# Reshaping a nanobody against an archease domain-containing protein

The target was an archease domain-containing protein from unclassified Elusimicrobiota, or possibly one domain of it.

Target sequence: MGKEFKTISHTDDLGIVVYGKNLKELFESAAFGMFSLIAKPVKYSKMKFMSVTVTANNTEDLLIAYLNELQHYYSVRKILLRSSKIMFLSENKVSAKITGEEISKHVILNDIKSARYHDLKIVKTRAGYKTEIIFEV

Starting nanobody: QVKLEESGGGLVQAGRSLRLSCAASEHTSSILAMGWFRQAPGKERESVAVISWRTGSISYADSVKGRFTISRDNAKKTLYLQMNSLKPEDTAVYYCAALTLYSKGDFSWGQGTQVTVSS

Computed backbone of the complex, before any changes:
């Protein structure tokens, strides 16, 4: 599954560089990386499974809209993402199966409010795809 | 990798107190959270208390809530666990743990300090 990312941390910015062998894995890596920085569960909790579908005008906007939909589940429904599997992905639409965890025992690592589109470009590489995502904290 | 060094363990009578300390060194500017875990013989390692370094968010195990207090000294990169009203069930090796920006969700561990509570 897509779980490949590196953290970007500067004085004013928190973000991730994400990698994927294909665009589906890039989206999976982005979600995993974002939530790895949001919270750390410290006690076993009940797993939840759900499906999400998001649309947008292009793939870069779609990635941001997808991440912000997942943040919505966390902030409003108190479901912390553990993993995701992209079931369908086009330029304008993504459908995913989300494995999440009801919040029980955890610590909040960073108060990430959203992923923001600011110079986001999905770059094709020899190994697949790469992008940088900056978070609104 | 962050280096963690625990101290303050020992033998203590039930009902008494101990204070554990954990000094963090190397790569300490990247710490996201630190905590105390414990492992009794024949049991799995379990969370005791964890504190977020950035937000102050704290989680306690139900079995220690109200008796143990986790705290930190950000300047010294030192974590503390004040353990009051100790019970024989608290007997375990206590491990300091740290989570960093770059550990991808995996804790780094100290070598542990033994706490033995006699009845």
């Amino acid at each position: 599954m897509g779980k490949e990312f590196k953290t970007i941390s500067h004085t004013d910015d928190l973000g991730i560089v994400v990698y994927g062998k294909n665009l589906k894995e890039l989206f999976e890596s982005a979600a995993f990386g974002m939530f790895s920085l949001i919270a750390k569960p410290v006690k076993y909790s009940k797993m939840k499974f759900m499906s999400v579908t998001v649309t947008a005008n292009n793939t870069e906007d779609l990635l941001i809209a997808y991440l912000n939909e997942l943040q919505h589940y966390y902030s409003v429904r108190k479901i912390l993402l553990r993993s995701s599997k992209i079931m369908f992905l086009s330029e304008n639409k993504v459908s995913a199966k989300i494995t999440g965890e009801e919040i029980s025992k955890h610590v909040i690592l960073n108060d990430i409010k959203s992923a923001r589109y600011h110079d986001l470009k999905i770059v094709k590489t020899r190994a697949g795809y790469k992008t940088e995502i900056i978070f609104e904290v | 990798q962050v280096k963690l060094e625990e101290s303050g363990g020992g033998l203590v009578q039930a009902g008494r107190s101990l204070r554990l300390s954990c000094a963090a060194s190397e790569h300490t500017s990247s710490i996201l959270a630190m905590g105390w875990f414990r492992q009794a013989p024949g049991k799995e390692r379990e969370s005791v208390a964890v504190i977020s370094w950035r937000t102050g968010s704290i989680s306690y195990a139900d079995s220690v809530k109200g008796r143990f207090t986790i705290s930190r000294d950000n300047a010294k990169k030192t974590l503390y666990l004040q353990m009051n009203s100790l019970k024989p069930e608290d007997t375990a090796v206590y491990y300091c743990a740290a989570l960093t920006l770059y550990s991808k969700g995996d804790f780094s561990w100290g070598q542990g300090t033994q706490v033995t509570v006699s009845s």

The nanobody's CDR2 loop lay against a target strand carrying Val107 and Ile108, with the target's Val42, Leu109 and Asn110 in nearby loops. CDR1 also touched Leu109, while CDR3 reached the target's strand residues Phe5, Thr7 and Lys40. Numbering runs sequentially along each chain, without an antibody scheme.

All structures and binding outcomes here were computed, with no measured affinities behind them. Each candidate changed nanobody residues in the working design, meaning the best sequence up to that point.

## Leu32Phe + Val50Ala + Tyr102Arg + Phe107Met

The first candidate changed four packing residues. Leu32 rested on target Leu109, Val50 on target Val42 and Val107, Tyr102 on target Thr7, and Phe107 on target Lys40. It ranked far lower than the start and was dropped. No reliable binding position emerged, although shrinking Val50 could have left a gap between nonpolar surfaces.

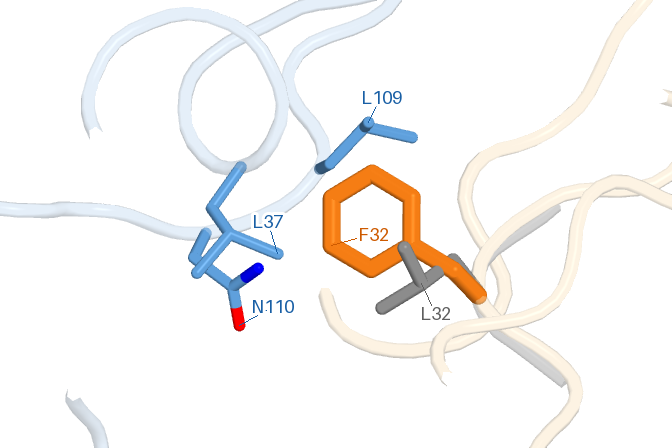
Leu32Phe overlaid on the earlier pose near target Leu37, Leu109 and Asn110, with the old side chain gray, the new one orange and target residues blue. Dashes in these pictures mark polar contacts in a single prediction; the text counts only contacts that most of the models share.

## Ser57Asp + Lys104Asn

In CDR2, Ser57 touched target Val107 and Ile108 and hydrogen-bonded to the Ile108 backbone. In CDR3, Lys104 lay against target Phe5 and bonded to its backbone. The pair was predicted to bind better and entered the working design.

Asp57 kept the Ile108 bond, while Asn104 kept only the packing on Phe5. These contacts do not explain the gain. One possibility is that a less positive nanobody suited this lysine-rich face.

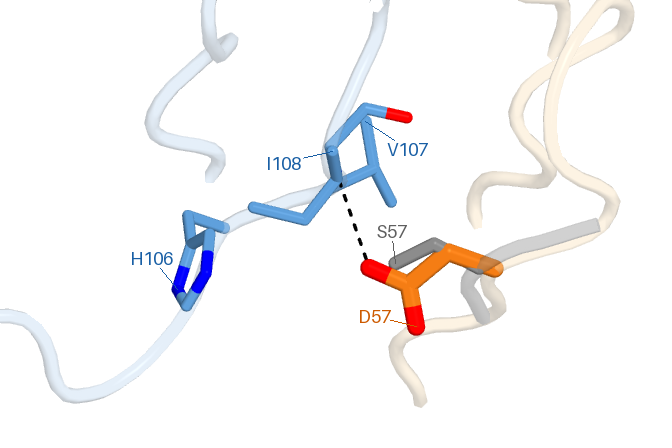
Ser57Asp beside target His106, Val107 and Ile108.

## Arg54Lys + Ser59Phe + Phe107Trp

Arg54 in CDR2 hydrogen-bonded to target Asn110, Ser59 only grazed the surface around target Val42, and Phe107 leaned on target Lys40. The ranking was essentially unchanged, so the working design stayed.

Lys54 and Trp107 preserved the old contacts. Phe59 reached target Val42 and Lys43, and framework Ser47 gained a bond to the Val42 backbone. Extra contact brought no net benefit in this combination.

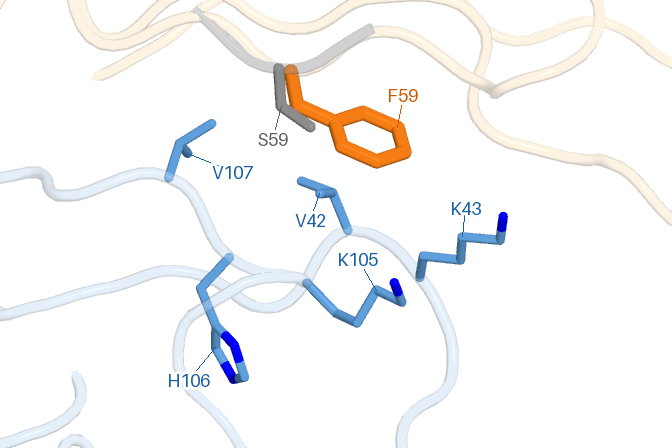
Ser59Phe among target Val42, Lys43, Lys105 and Val107.

## Leu32Tyr + Arg54Ile + Gly105Tyr

Leu32 covered target Leu109, Arg54 bonded to target Asn110, and the backbone of Gly105 in CDR3 bonded to target Lys40. Predicted binding was far worse, and the changes were discarded. The complex could not be modelled with confidence. Two new aromatic rings may have needed more room than the site offered.

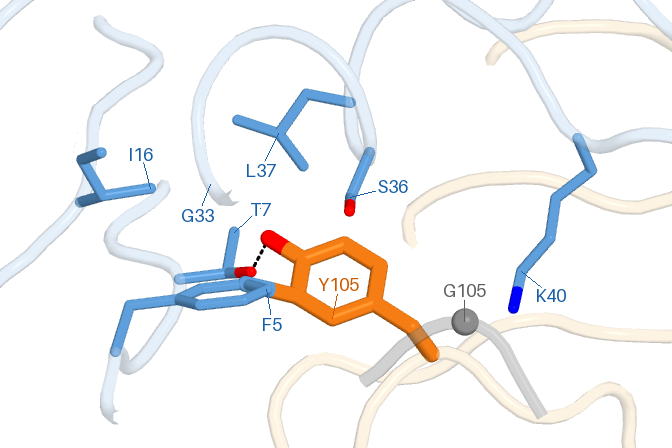
Gly105Tyr with target Phe5, Ser36, Leu37 and Lys40.

## Leu32Gln + Ser59Phe + Gly105Val

This candidate replaced Leu32 on target Leu109, the lightly engaged Ser59, and Gly105, whose backbone held target Lys40. It ranked higher and became the working design.

Gln32 stayed on Leu109 and added a hydrogen bond to target Asn110. Val105 kept the backbone bond while reaching Phe32 in a target helix. Phe59 again met target Val42 and Lys43, and the Ser47 bond reappeared, though framework Asp62 lost its salt bridge to target Lys105. Burying more nonpolar surface probably helped, but no single change can take the credit.

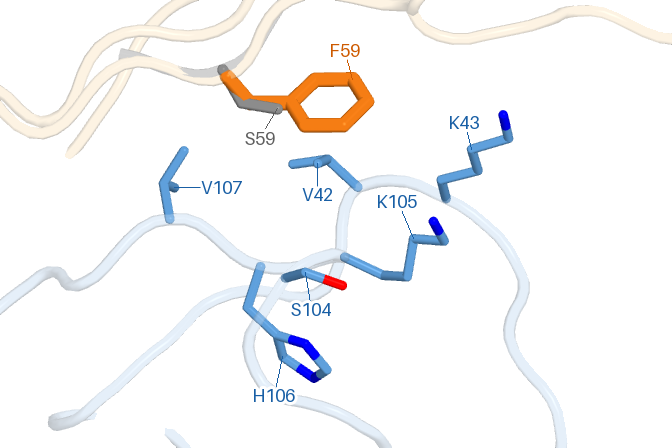
Ser59Phe near target Val42, Lys43 and Ser104 through Val107.

## Val50Phe + Thr55Leu + Leu99Glu + Phe107Trp

Val50 spanned target Val42 and Val107. Thr55 in CDR2 lay along target Ile108 through Asn110 and bonded to the Ile108 backbone. In CDR3, Leu99 and Phe107 shared target Lys40, with Leu99 also touching Leu109. The candidate ranked far lower and was set aside.

Glu99 formed a salt bridge with Lys40 but left Leu109, Phe50 lost target Val107, and Leu55 had no hydroxyl for the backbone bond. The new charge pair apparently could not repay those losses.

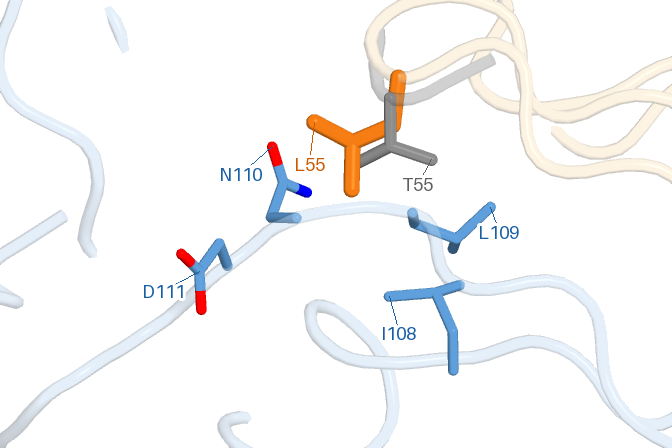
Thr55Leu alongside target Ile108 through Asp111.

## Phe59Gly + Val105Asn + Phe107Tyr

Phe59 covered target Val42 and Lys43, Val105 met target Phe32 and bonded to Lys40, and Phe107 lay on that lysine. This version was predicted to bind worse and was not kept.

Gly59 made little contact. Asn105 traded target Phe32 for Ser36 and another bond to Lys40, where Tyr107 remained. The lost nonpolar packing likely outweighed the added polar contact.

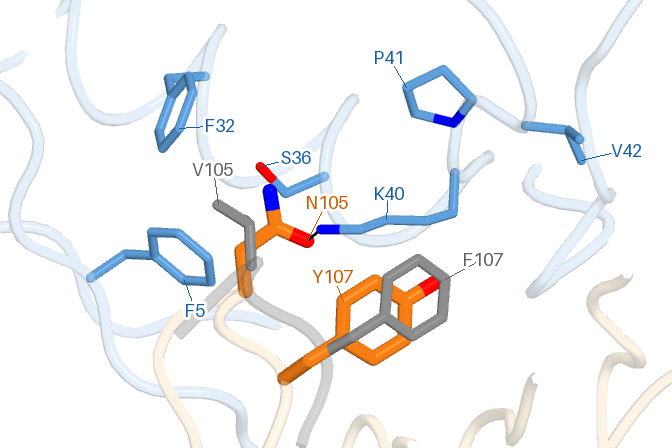
Val105Asn + Phe107Tyr near target Phe32, Ser36 and Lys40.

## Ser52Tyr + Leu99Gly

Ser52 in CDR2 hydrogen-bonded to the target's Ile108 backbone, while Leu99 rested against target Lys40 and Leu109. The ranking fell steeply, leaving the working design in place. No dependable pose was found. Tyrosine may have crowded the strand, and glycine may have left a cavity.

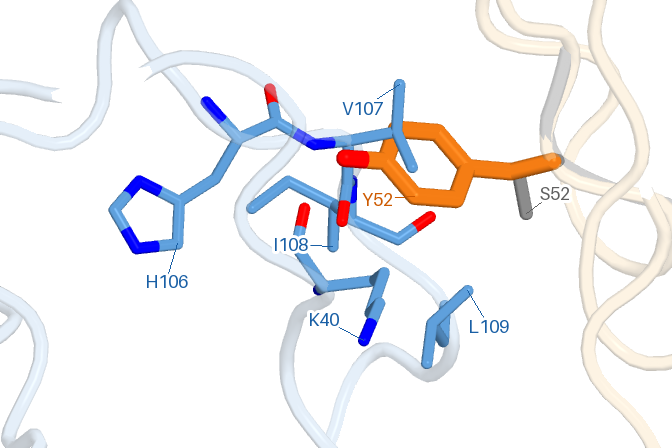
Ser52Tyr overlaid on the earlier pose, with target Lys40 and His106 through Leu109.

## Thr55Ile + Phe107Leu

Thr55 bonded to the target's Ile108 backbone, and the Phe107 ring covered target Lys40. Replacing both gave far worse predicted binding, and neither change was retained.

Ile55 preserved the packing but lost the hydrogen bond, and Leu107 scarcely reached Lys40. Either loss could matter: isoleucine branches like threonine but lacks its hydroxyl, and leucine offers no flat face for a lysine chain.

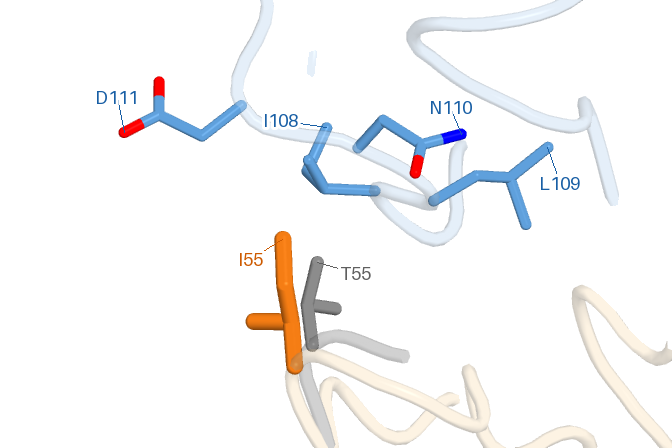
Thr55Ile next to target Ile108, Leu109 and Asn110.

## Ser52Ala + Arg54Lys + Leu101His + Phe107Trp

Ser52 bonded to target Ile108, and Arg54 by now bonded to target Ser9 and Asn110. Leu101 in CDR3 held target Thr7 through packing and a backbone bond, while Phe107 sat on target Lys40. The candidate ranked higher, and all four changes were carried forward.

Ala52 nestled against target Val107 and Leu109, His101 touched Thr7 and Ser9, and Trp107 stayed on Lys40. Lys54 made little contact, and the hydrogen bonds at 52, 54 and 101 disappeared. A closer fit may have compensated. Arg54Lys and Phe107Trp had appeared in a neutral candidate, which points tentatively to the other two changes.

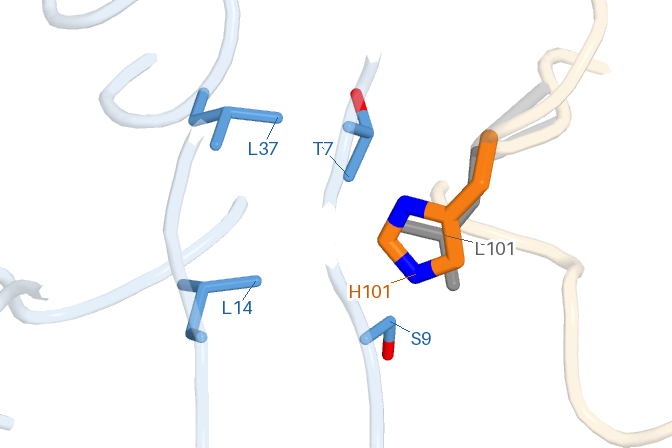
Leu101His with target Thr7, Ser9, Leu14 and Leu37.

## Asp57Ser + Phe59Ser + His101Leu + Val105Gly

Four positions returned to their starting residues. Asp57 had engaged target Val107 and Ile108; Phe59, target Val42, Lys43 and Lys105; His101, target Thr7 and Ser9; and Val105, target Phe32 and Lys40. The reversal was predicted to bind worse and was dropped.

The bonds to Ile108 and Lys40 survived, and Leu101 regained its bond to Thr7. However, Ser59 and Gly105 gave up their predecessors' packing, suggesting that hydrogen bonds alone could not replace it.

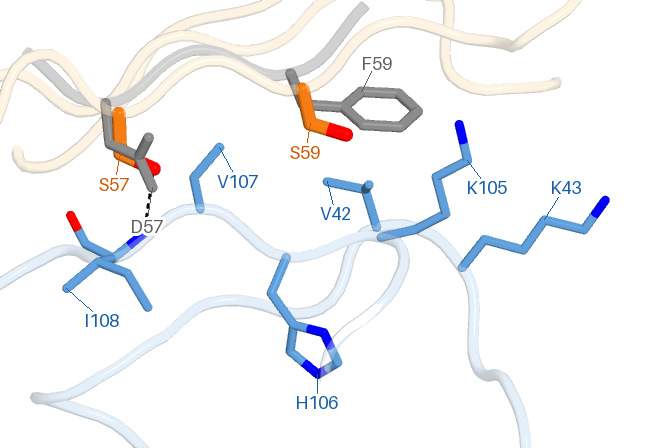
Asp57Ser + Phe59Ser near target Val42, Lys43, Val107 and Ile108.

## Thr55Ser + Leu99Gly

Thr55 touched target Ile108 and Leu109 besides making its backbone bond, and Leu99 pressed on target Lys40. Trimming both ranked far lower, so the working design stood.

The nanobody shifted. Ser55 kept the bond without the packing, Gly99 hardly met Lys40, and Ala52 and His101 lost contacts too. The removed carbon atoms may have helped seat both loops.

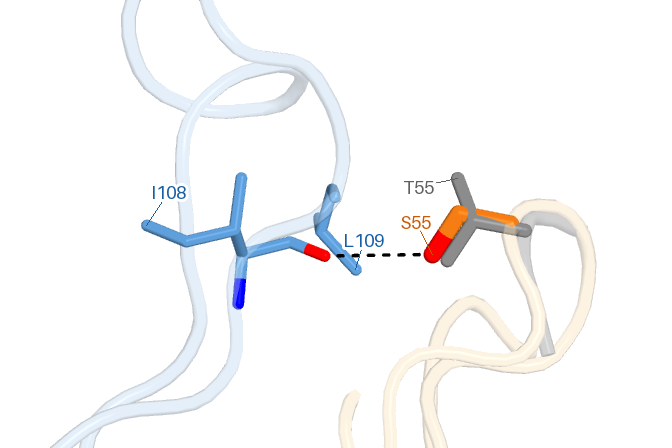
Thr55Ser by target Ile108 and Leu109, with the old binder overlaid on the new pose.

## Asp57Tyr + Phe59Leu + Leu99Met

Asp57 bonded to target Ile108, Phe59 lay across target Val42, Lys43 and Lys105, and Leu99 touched target Lys40. Predicted binding became much worse, and the candidate was rejected.

Tyr57 lost the backbone bond and Leu59 exchanged Lys43 for target His106, while Met99 stayed on Lys40. The nanobody moved, gaining contacts through Tyr102 but losing some through Gln32, Ser47 and Ala52. A bulky ring at 57 may have displaced CDR2.

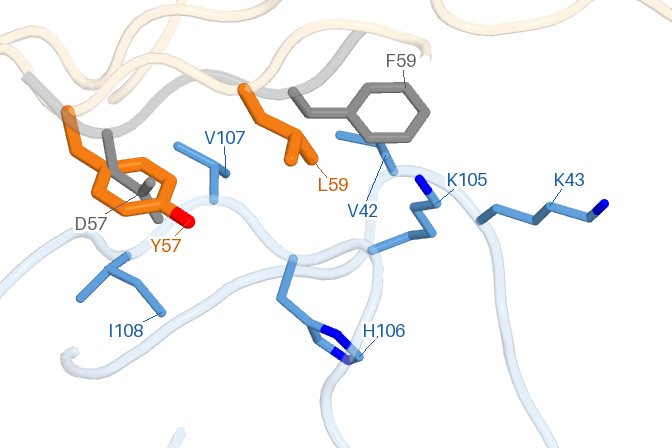
Asp57Tyr + Phe59Leu beside target Val42, Lys43 and Lys105 through Ile108.

## Ala33Thr + Asp57Asn + Phe59Tyr

Ala33 in CDR1 only brushed target Leu109, Asp57 held the target strand, and Phe59 covered the patch around target Val42. This candidate ranked far lower and went no further. Its placement was uncertain, so contacts cannot explain why such modest changes cost so much. Lost charge and crowding are both possible.

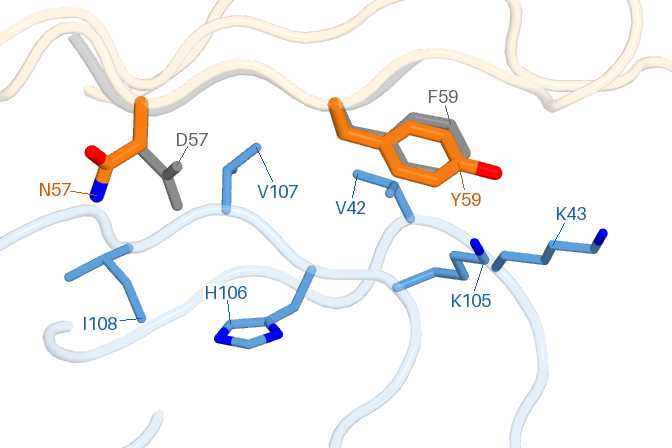
Asp57Asn + Phe59Tyr overlaid on the earlier pose near target Val42, Lys43 and Ile108.

## Lys54Ile + Asp57Ile + Phe59Gln + Val105Trp

Lys54 was barely engaged, whereas Asp57 bonded to target Ile108, Phe59 rested on target Val42, and Val105 met target Phe32. The result was predicted to bind far worse and was discarded. No trustworthy complex emerged. Isoleucine's side chain cannot hydrogen-bond, and tryptophan may have been too large beside the target helix.

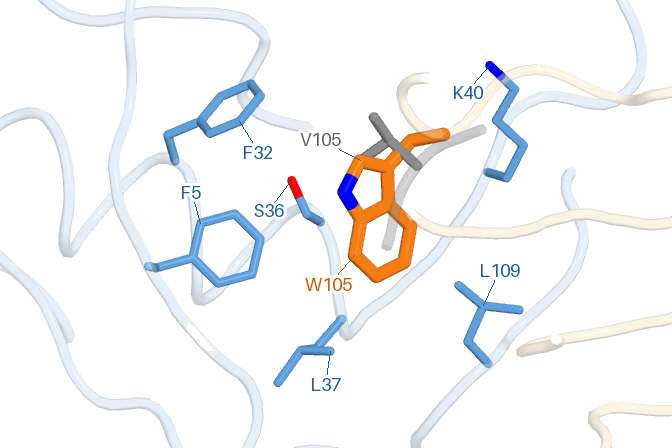
Val105Trp among target Phe5, Phe32, Ser36 and Lys40.

## Ala52Leu + Asp57Glu + Val105Leu

Three side chains grew longer: Ala52 against target Val107 and Leu109, Asp57 against target Ile108, and Val105 against target Phe32. The candidate ranked far lower and was not adopted. It had no convincing pose. Since each change preserved charge and broad chemical character, size or shape was the likelier problem.

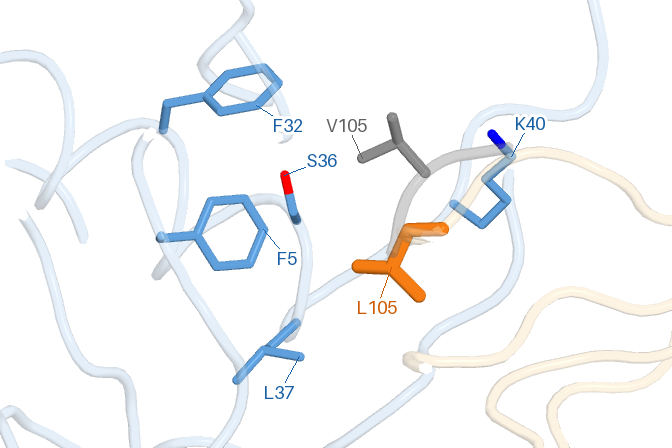
Val105Leu overlaid on the earlier pose beside target Phe32, Ser36 and Lys40.

## Thr55Asp + Ile58Thr + Phe59Ile

Within CDR2, Thr55 bonded to target Ile108, Ile58 skimmed target Val107, and Phe59 covered target Val42 and its neighbouring lysines. Far worse predicted binding left the working design unchanged. With no reliable pose, the cause is uncertain, though burying a charge at 55 or losing the ring at 59 could be costly.

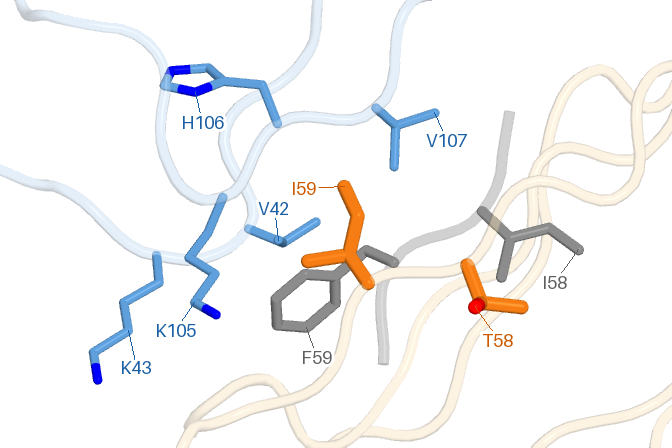
Ile58Thr + Phe59Ile with target Val42, Lys43, Lys105 and Val107.

## Val50Gly + Ala52Gly + Thr55Lys + Ile58Pro

Val50 and Ala52 together covered target Val42, Val107 and Leu109, Thr55 bonded to target Ile108, and Ile58 sat at the margin. This set ranked far lower and was dropped. The nanobody could not be placed confidently. Two glycines and a proline may have disturbed CDR2's shape while stripping away its packing.

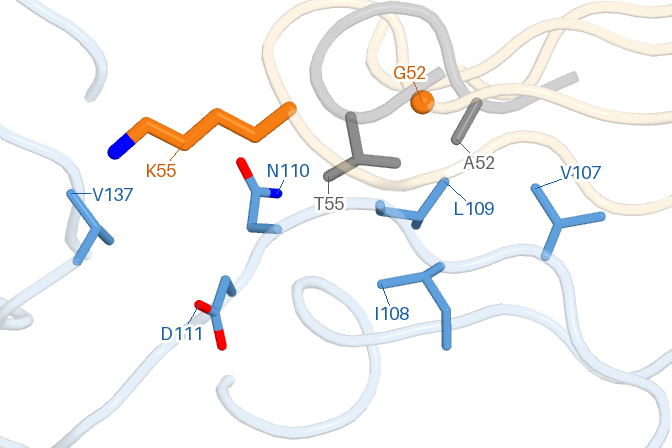
Ala52Gly + Thr55Lys near target Val107 through Asp111 and Val137.

## The final design

The best design came from the tenth candidate and ranked far higher than the start, with a confidently predicted interface. It carried Leu32Gln + Ser52Ala + Arg54Lys + Ser57Asp + Ser59Phe + Leu101His + Lys104Asn + Gly105Val + Phe107Trp.

Final sequence: QVKLEESGGGLVQAGRSLRLSCAASEHTSSIQAMGWFRQAPGKERESVAVIAWKTGDIFYADSVKGRFTISRDNAKKTLYLQMNSLKPEDTAVYYCAALTHYSNVDWSWGQGTQVTVSS

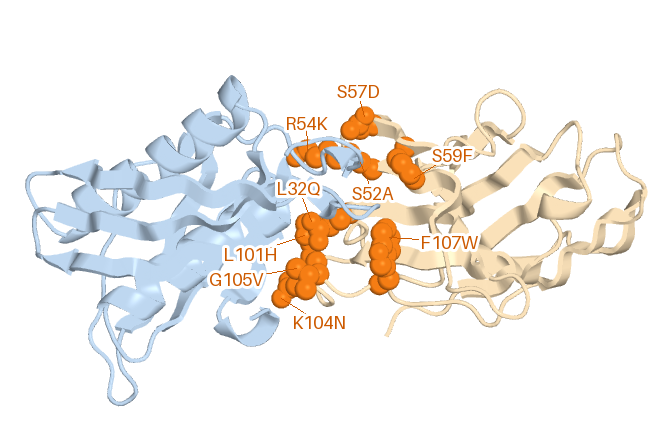
The final complex, with the target pale blue, the nanobody pale orange and side chains that differ from the start as orange spheres.

## What this target wants from a binder

Changes always came in groups, so preferences at single positions are inferences. The predictions favor a compact CDR2 against the target's Val107 to Leu109 stretch. The nanobody's Thr55 and Asp57 supplied short polar side chains that bonded to the Ile108 backbone, while Val50 and Ala52 supplied small nonpolar ones. Farther along, Phe59 spread a ring over target Val42, Lys43 and Lys105. From CDR1, Gln32 covered target Leu109.

In CDR3, the predictions favor surrounding target Lys40 with Leu99, an aromatic residue at 107 and a backbone bond from 105, where valine also reached target Phe32. The polar His101 and Asn104 suited the target strand bearing Phe5, Thr7 and Ser9.

The predictions argue against large side chains at nanobody positions 52, 57 and 105, against replacing Thr55, and against glycine at 59 or 99. Throughout, they favor keeping a close fit over trading it for an extra hydrogen bond or salt bridge.